The target is a surface antigen domain-containing protein from Cupriavidus, possibly just one domain of it.

Target sequence: MLAGIVLASFAAGAQAQGNFGFLSDTPLSHLSTEDLSRLEAEVYRVRDEERDAKVTHWKSQTSMPIVEANVTPRTLRRKGTPCRRITVEMRGRGPVLILEPLYCRNAQNAWELQKIDF

Starting minibinder sequence: SRAEAIEELIDAIIAQLEAEEENPAAIGELLVPVPEEHGPVFDFALRVARQNPPKDPSALRYDPEARENLAKLISLFLQ

Predicted structure:
Amino acid sequence: MLAGIVLASFAAGAQAQGNFGFLSDTPLSHLSTEDLSRLEAEVYRVRDEERDAKVTHWKSQTSMPIVEANVTPRTLRRKGTPCRRITVEMRGRGPVLILEPLYCRNAQNAWELQKIDF
Amino acid sequence: SRAEAIEELIDAIIAQLEAEEENPAAIGELLVPVPEEHGPVFDFALRVARQNPPKDPSALRYDPEARENLAKLISLFLQ
Repeated sequence: MLAGIVLASFAAGAQAQGNFGFLSDTPLSHLSTEDLSRLEAEVYRVRDEERDAKVTHWKSQTSMPIVEANVTPRTLRRKGTPCRRITVEMRGRGPVLILEPLYCRNAQNAWELQKIDF
Repeated sequence: SRAEAIEELIDAIIAQLEAEEENPAAIGELLVPVPEEHGPVFDFALRVARQNPPKDPSALRYDPEARENLAKLISLFLQ
């Protein structure tokens, strides 16, 4: 009689730890360390120097795949305090990621990142 | 140090997401200790995390890719 042995193969299928993990496969996850620093510097420059509603176009230099961002300042007041909301719209591989940090002038007239209420 | 602050914030964010999963009625409340100086970055990172919610917050603690992505997010706005 033949030995009809059916072996259960381990499924080497893609594990859930892959491309759809937390913040994985987004423009953020693909930024190099050097481009993270460049983007941070551009956000601060736009916050400090650019006129309201001016869209600044930014492009990564060392990231794979390429990441692009539009950085746009908007001035507003919160309880009499001058503030700027900086919209960072990141595009590239994966879903568009939009980051909107809010900076307000503190008592020393320096920009201070604000807590965002839940 | 900056590196220590980033690691502490990663741990705090993960703990907060775990606590919110266990207690959905407490969403919007600070459930974990966060140093005052890091409150704004913590809150910002949580907003991003909620727009892109993890399937299993407790698994994030041991996921190097998730921790690296959190580090990148924190690094953009940590002074």

All structures and outcomes here come from computational prediction, not from an assay.

The first trial makes D43->Y in the binder's second helix, and this variant is predicted to be a stronger binder than the starting design. The aspartate rests against target F118, while the tyrosine reaches both F118 and K115. An aromatic ring likely suits the phenylalanine and the lysine's hydrocarbon stem better than a short acid does. The edit is kept, making this the best design so far.

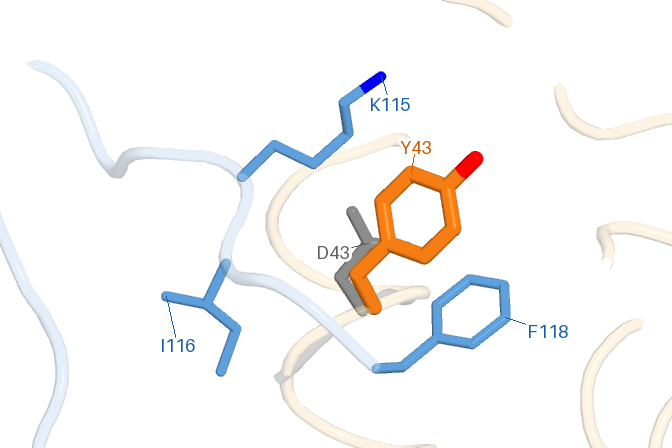
D43->Y with target K115, I116 and F118, showing the old side chain in gray, the new one in orange and target residues in blue. Here and below, any dashes link polar atoms that lie close in one sampled model; the text follows the consensus of the predictions, so the two can differ.

In simulations, the P40->D variant is predicted to bind about as favorably as the best design so far. The proline, also in the second helix, lies against target L113, Q114 and K115, and the aspartate touches only L113. That wider contact seems dispensable, but the edit offers no gain and is set aside.

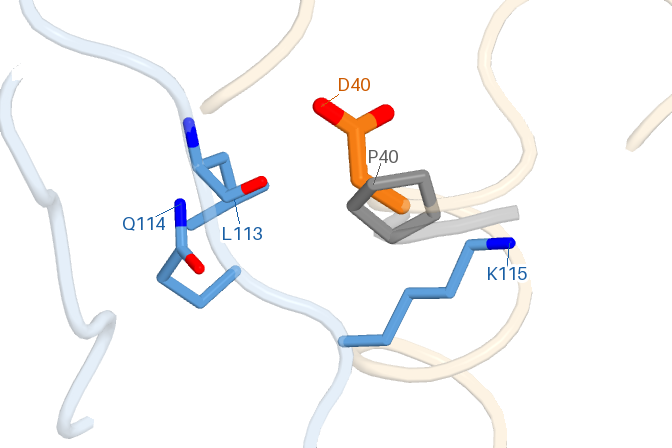
P40->D with target L113, Q114 and K115.

If N69->R is applied to the fourth helix, binding is predicted to drop sharply. The asparagine hydrogen bonds to target S24 and the backbone of L23. Arginine still touches L23 and S29 but loses those bonds, probably because it is too long to place its polar end where the compact amide sits. N69 stays.

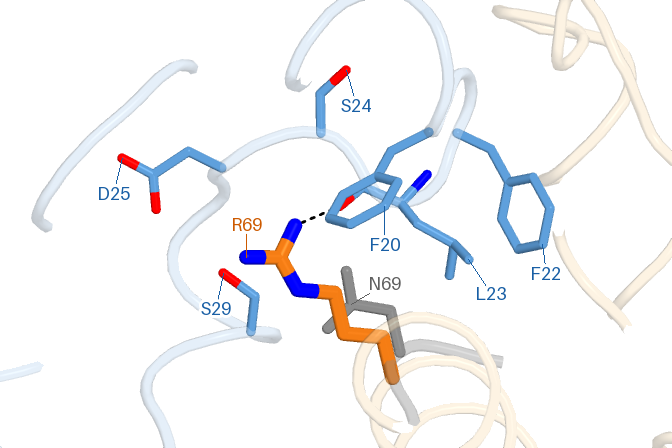
N69->R with target F22, L23, S24 and S29.

Modeling L73->Q, one turn further along, appears to impair binding severely. The leucine nestles against target L28 and L99, whereas the glutamine variant cannot be placed reliably on the target. Burying a polar amide among leucines is the likely cost, and the edit is dropped.

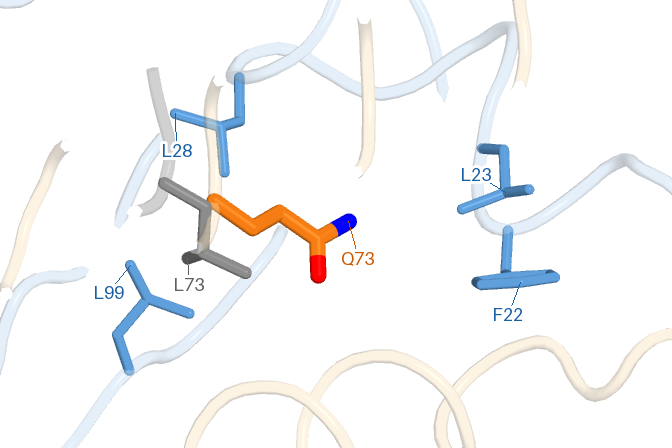
L73->Q with target F22, L23, L28 and L99.

Adding G28->P to a binder loop should make little difference to predicted binding. The glycine only grazes target F118, and the proline settles against it. Elsewhere, binder L73 gains contact with target F22 while binder P54 and L60 lose it. The new contacts bring no clear benefit, so G28 remains.

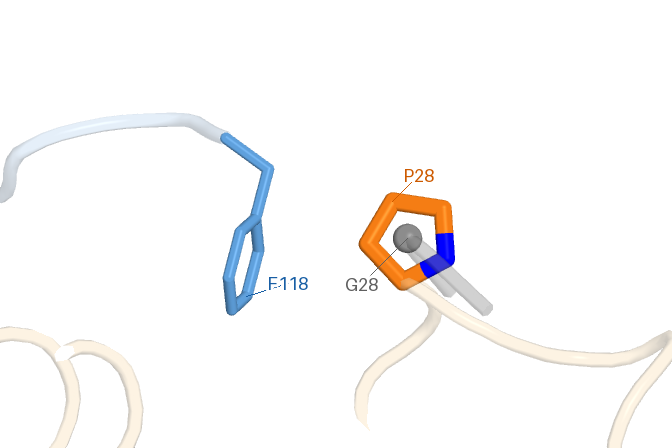
G28->P with target F118.

Predicted binding after V48->Y, in the second helix, is worse than that of the best design so far. Valine touches target L99, and tyrosine extends to L23 and L97 as well. However, binder L70 takes over from N52 in contacting target L23, suggesting that the bulky ring disturbs its neighbors. The edit is discarded.

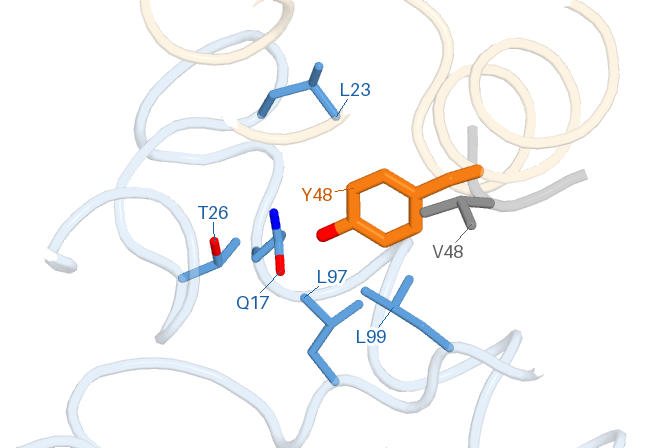
V48->Y with target L23, L97 and L99.

Versus the best design so far, the L76->A variant is expected to be the weaker binder. From the fourth helix, leucine spans target L36, L39 and E40, but alanine reaches only L36. Binder L73 and F77 also lose their respective contacts with target L99 and P101. A methyl group seems too small for this site, and L76 stays.

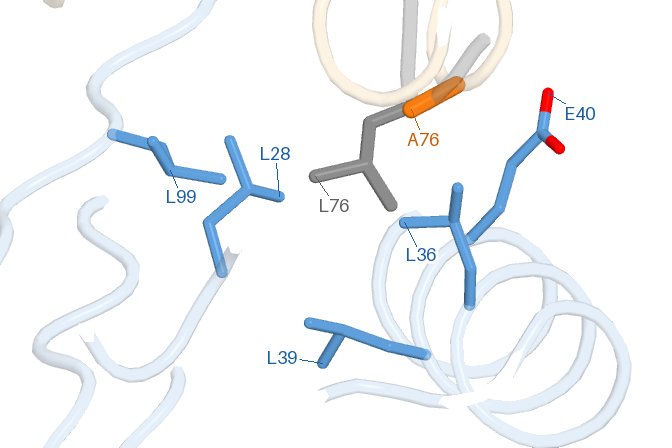
L76->A with target L36, L39 and E40.

In simulations, the K72->W variant is predicted to bind far less favorably than the best design so far. This fourth-helix lysine lies along target L28 and L36 and hydrogen bonds to the backbone of S29 and L31. With tryptophan, no dependable complex emerges. A rigid ring presumably cannot replace a slender chain tipped with an amine, so the lysine is retained.

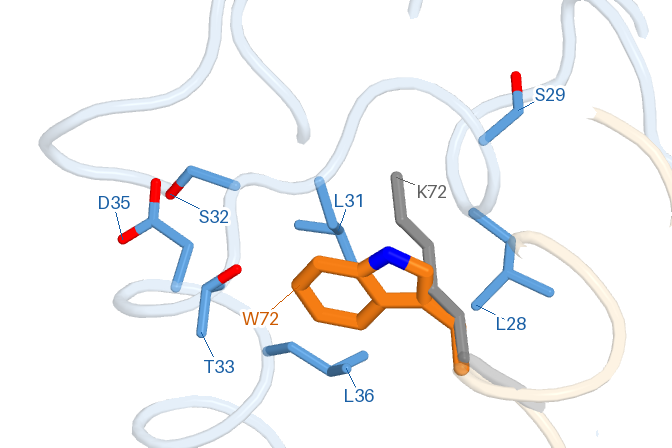
K72->W laid onto the earlier design's pose, with target L28, S29, L31 and L36.

If L76->N is applied, binding is expected to fall steeply. The leucine's contacts with target L36, L39 and E40 give way to an uncertain binding position. Asparagine is close to leucine in size yet fares worse than alanine, which suggests that polarity here costs more than lost bulk. The edit is not kept.

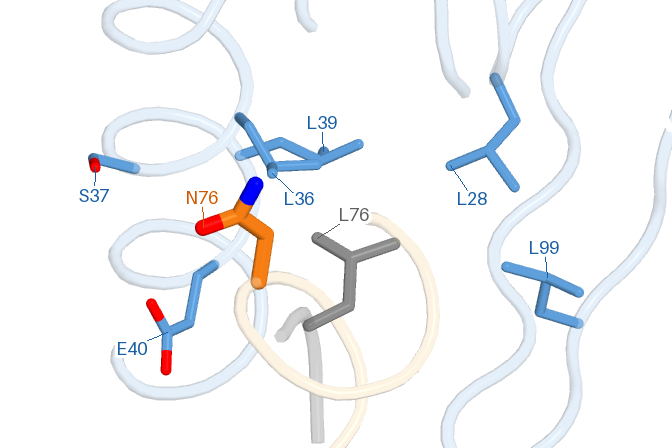
L76->N laid onto the earlier design's pose, with target L36, L39 and E40.

Modeling R2->Y, in the first helix, appears to impair binding. The arginine forms a salt bridge with target E40, while the tyrosine finds no lasting partner. Losing that charge pair is the simplest explanation, and R2 stays.

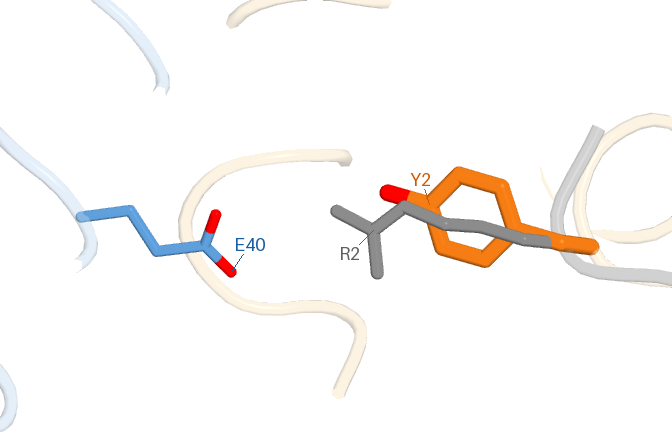
R2->Y with target E40.

Adding L70->R to the fourth helix is expected to make binding much weaker. Leucine is among the binder residues gathered around target F22, and the arginine variant has no trustworthy placement. A charge is probably hard to accommodate beside that ring, so the edit is dropped.

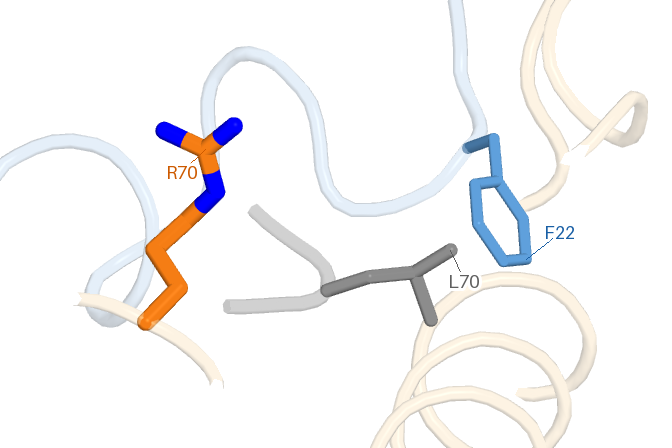
L70->R laid onto the earlier design's pose, with target F22.

Modeled binding after N52->D, in the loop following the second helix, is worse than that of the best design so far. Asparagine rests on target L23, whereas aspartate merely brushes G21 and F22. The two are similar in shape, so the negative charge may be what suits this nonpolar stretch poorly. N52 remains.

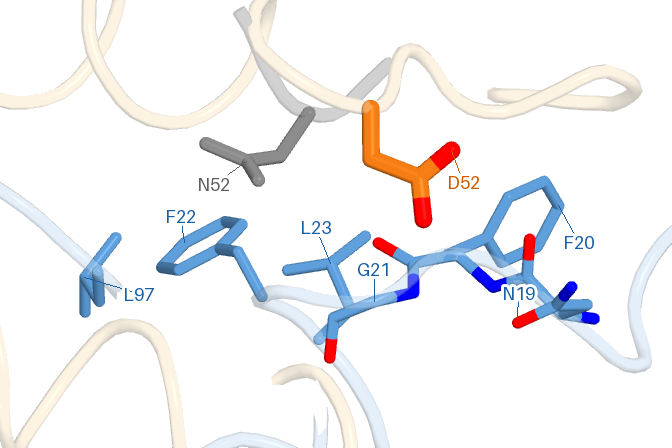
N52->D with target G21, F22 and L23.

Versus the best design so far, the variant combining R50->W and Q51->Y in the second helix is predicted to be about as good a binder. The arginine touches target F118 and hydrogen bonds to its backbone, but the tryptophan only skims it. The tyrosine loses the glutamine's faint contact with target I98. These contacts do not explain the unchanged outcome, and neither edit is kept.

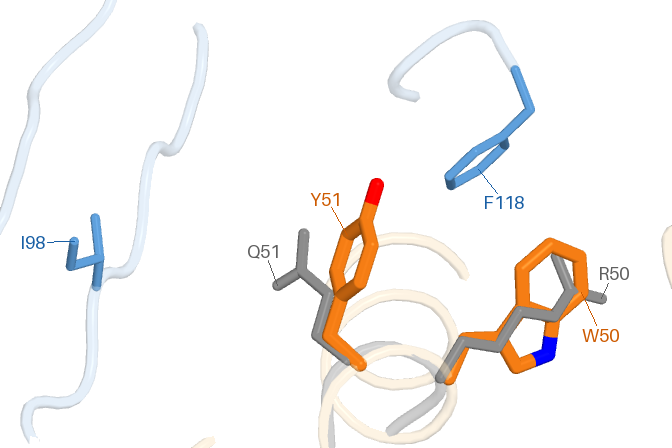
R50->W and Q51->Y with target I98 and F118.

In simulations, the variant with E29->P in a loop and L73->F in the fourth helix is predicted to bind less favorably than the best design so far. Proline gives up the glutamate's marginal contact with target F118. Phenylalanine meets target L28 and L99 just as leucine does, while binder N52 loses target L23. Ring bulk or a stiffer loop could be responsible, but the effects cannot be separated. Both edits are dropped.

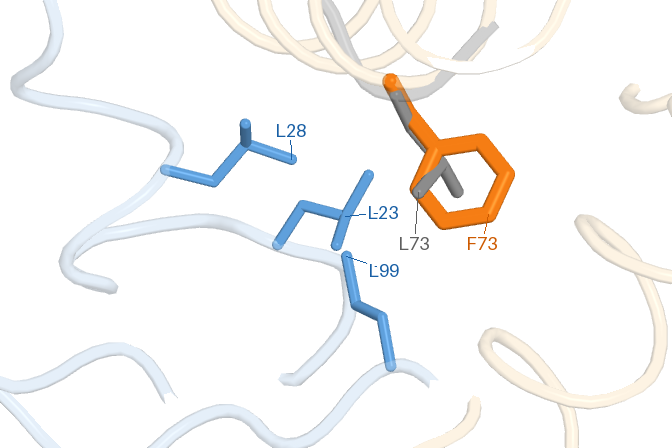
L73->F with target L23, L28 and L99.

If R50->F and Q79->D, at the binder's C-terminus, are applied together, binding is predicted to go down substantially. Position 50 loses its hold on target F118, and position 79 its light contact with target Y44, R47 and Y103. The whole binder shifts, with its P54 and L60 leaving target F22. Since R50 is also replaced in the earlier R50->W pair without evident harm, losing the arginine is an unlikely sole cause. Neither edit is retained.

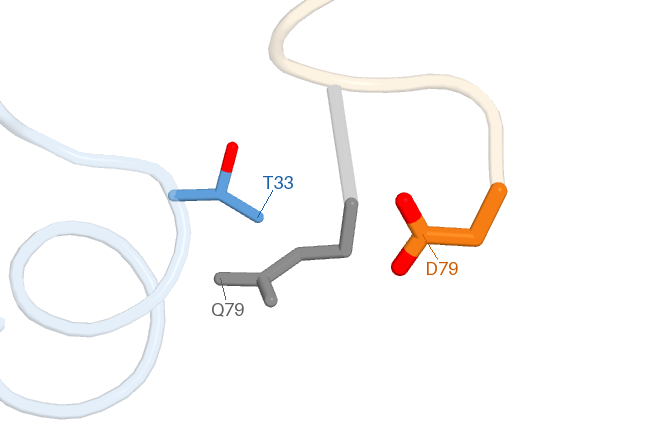
Q79->D with target T33, the old binder laid onto the new pose.

Modeling G39->A, in the second helix, appears to enhance binding. Glycine has no steady contact, while alanine lightly touches target K115, and binder E36 gains a salt bridge to that lysine. Alanine favors a helix more than glycine does, so it may also steady this segment. The variant becomes the best design so far.

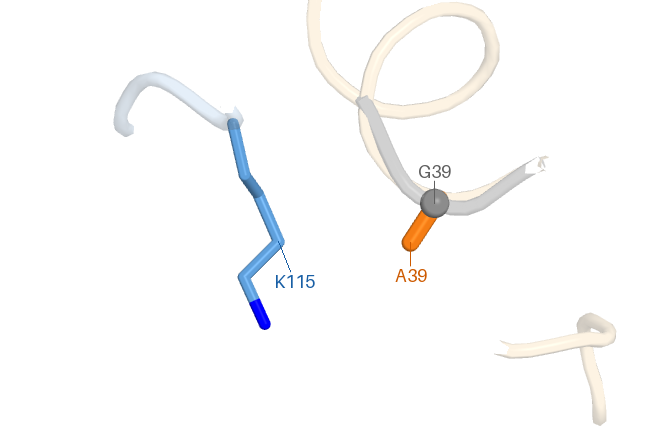
G39->A with target K115.

Adding L76->I should make predicted binding weaker. Isoleucine keeps the leucine's contacts with target L36 and E40 but misses L39, and binder N69 and R50 lose hydrogen bonds to the backbone of target F22 and F118, respectively. Branching closer to the backbone seems to spoil the fit even though the side chain stays hydrophobic. L76 is retained.

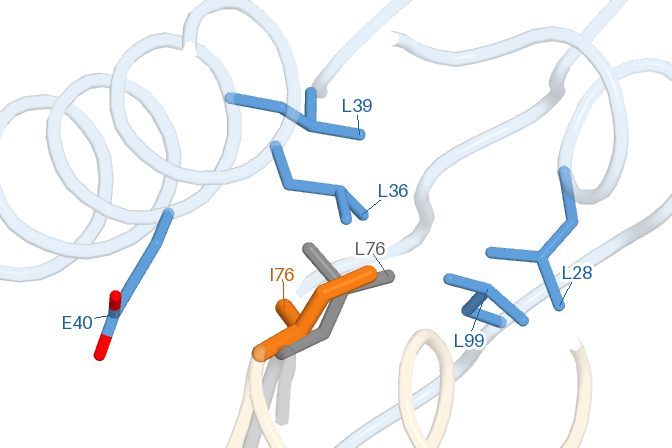
L76->I with target L36, L39 and E40.

Predicted binding after V48->L and N69->V together is far worse than that of the best design so far. Position 48 still touches target L99, and position 69 still touches L23 and S29, but valine cannot make the asparagine's hydrogen bonds to the backbone of target F22 and L23. That loss echoes N69->R and is a plausible cause, though V48->L may contribute. Both edits are discarded.

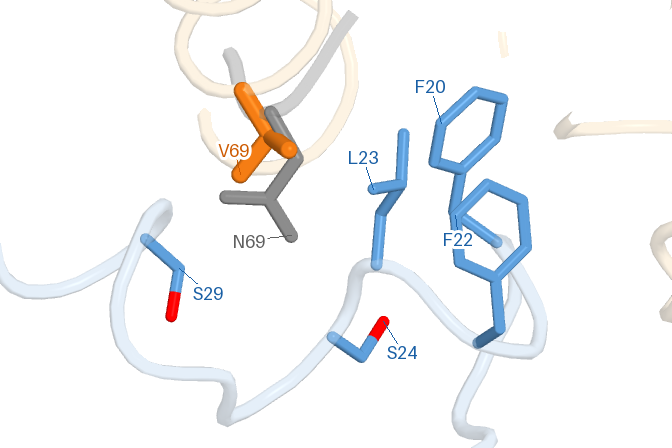
N69->V with target F22, L23, S24 and S29.

Versus the best design so far, the variant with I27->R in a loop and A49->I in the second helix is expected to be the stronger binder. Position 27 has no steady target contact before or after. Position 49 stays against target F22, now with a larger hydrophobic side chain. Binder N69 gains packing against F22 and Q16 against target F118, although the salt bridge from binder E36 to target K115 disappears. Fuller burial of F22 could explain the gain, but neither edit is tested alone. Both are kept.

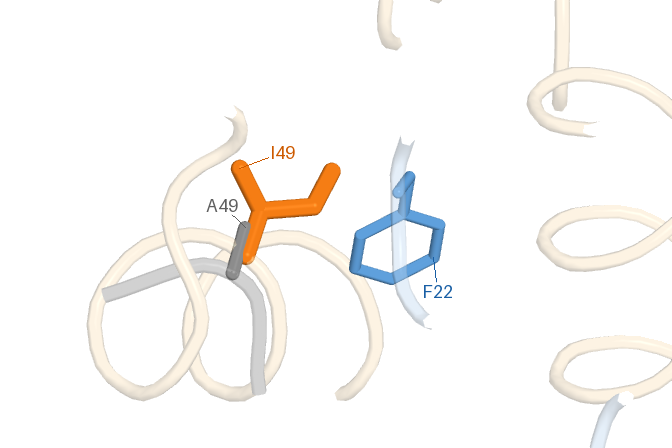
A49->I with target F22.

The best design overall carries I27->R, G39->A, D43->Y and A49->I. It is predicted to bind far better than the starting design, and its interface is modeled with confidence.

Final sequence: SRAEAIEELIDAIIAQLEAEEENPAARGELLVPVPEEHAPVFYFALRVIRQNPPKDPSALRYDPEARENLAKLISLFLQ

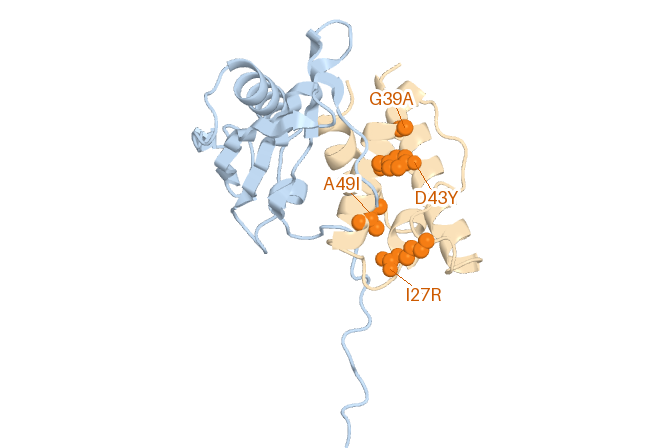
The whole final complex, with the target in pale blue, the binder in pale orange and side chains that differ from the start as orange spheres.

The predictions favor a binder that covers the target's hydrophobic residues with closely fitting side chains. Target F22 is surrounded by binder V48, I49, L60, A66, L70 and L73. Binder L73 also meets target L99, which shares binder F44 and F77 with P101. Against target L36 and L39, binder position 76 does best with leucine among the residues tried. Along target K115 to F118, the predictions prefer tyrosine at binder position 43 and alanine at 39, while binder positions 28, 40, 50 and 51 tolerate the changes made in the neutral trials.

The favored polar residues each have a specific partner. Binder N69 hydrogen bonds to the backbone of target F22 and L23, binder K72 to the backbone of target S29 and L31, and binder R2 pairs with target E40. The predictions argue against replacing these, against charge at binder positions 52 and 70, against polar amides at 73 and 76, and against a large ring at 48, even though it touches more of the target.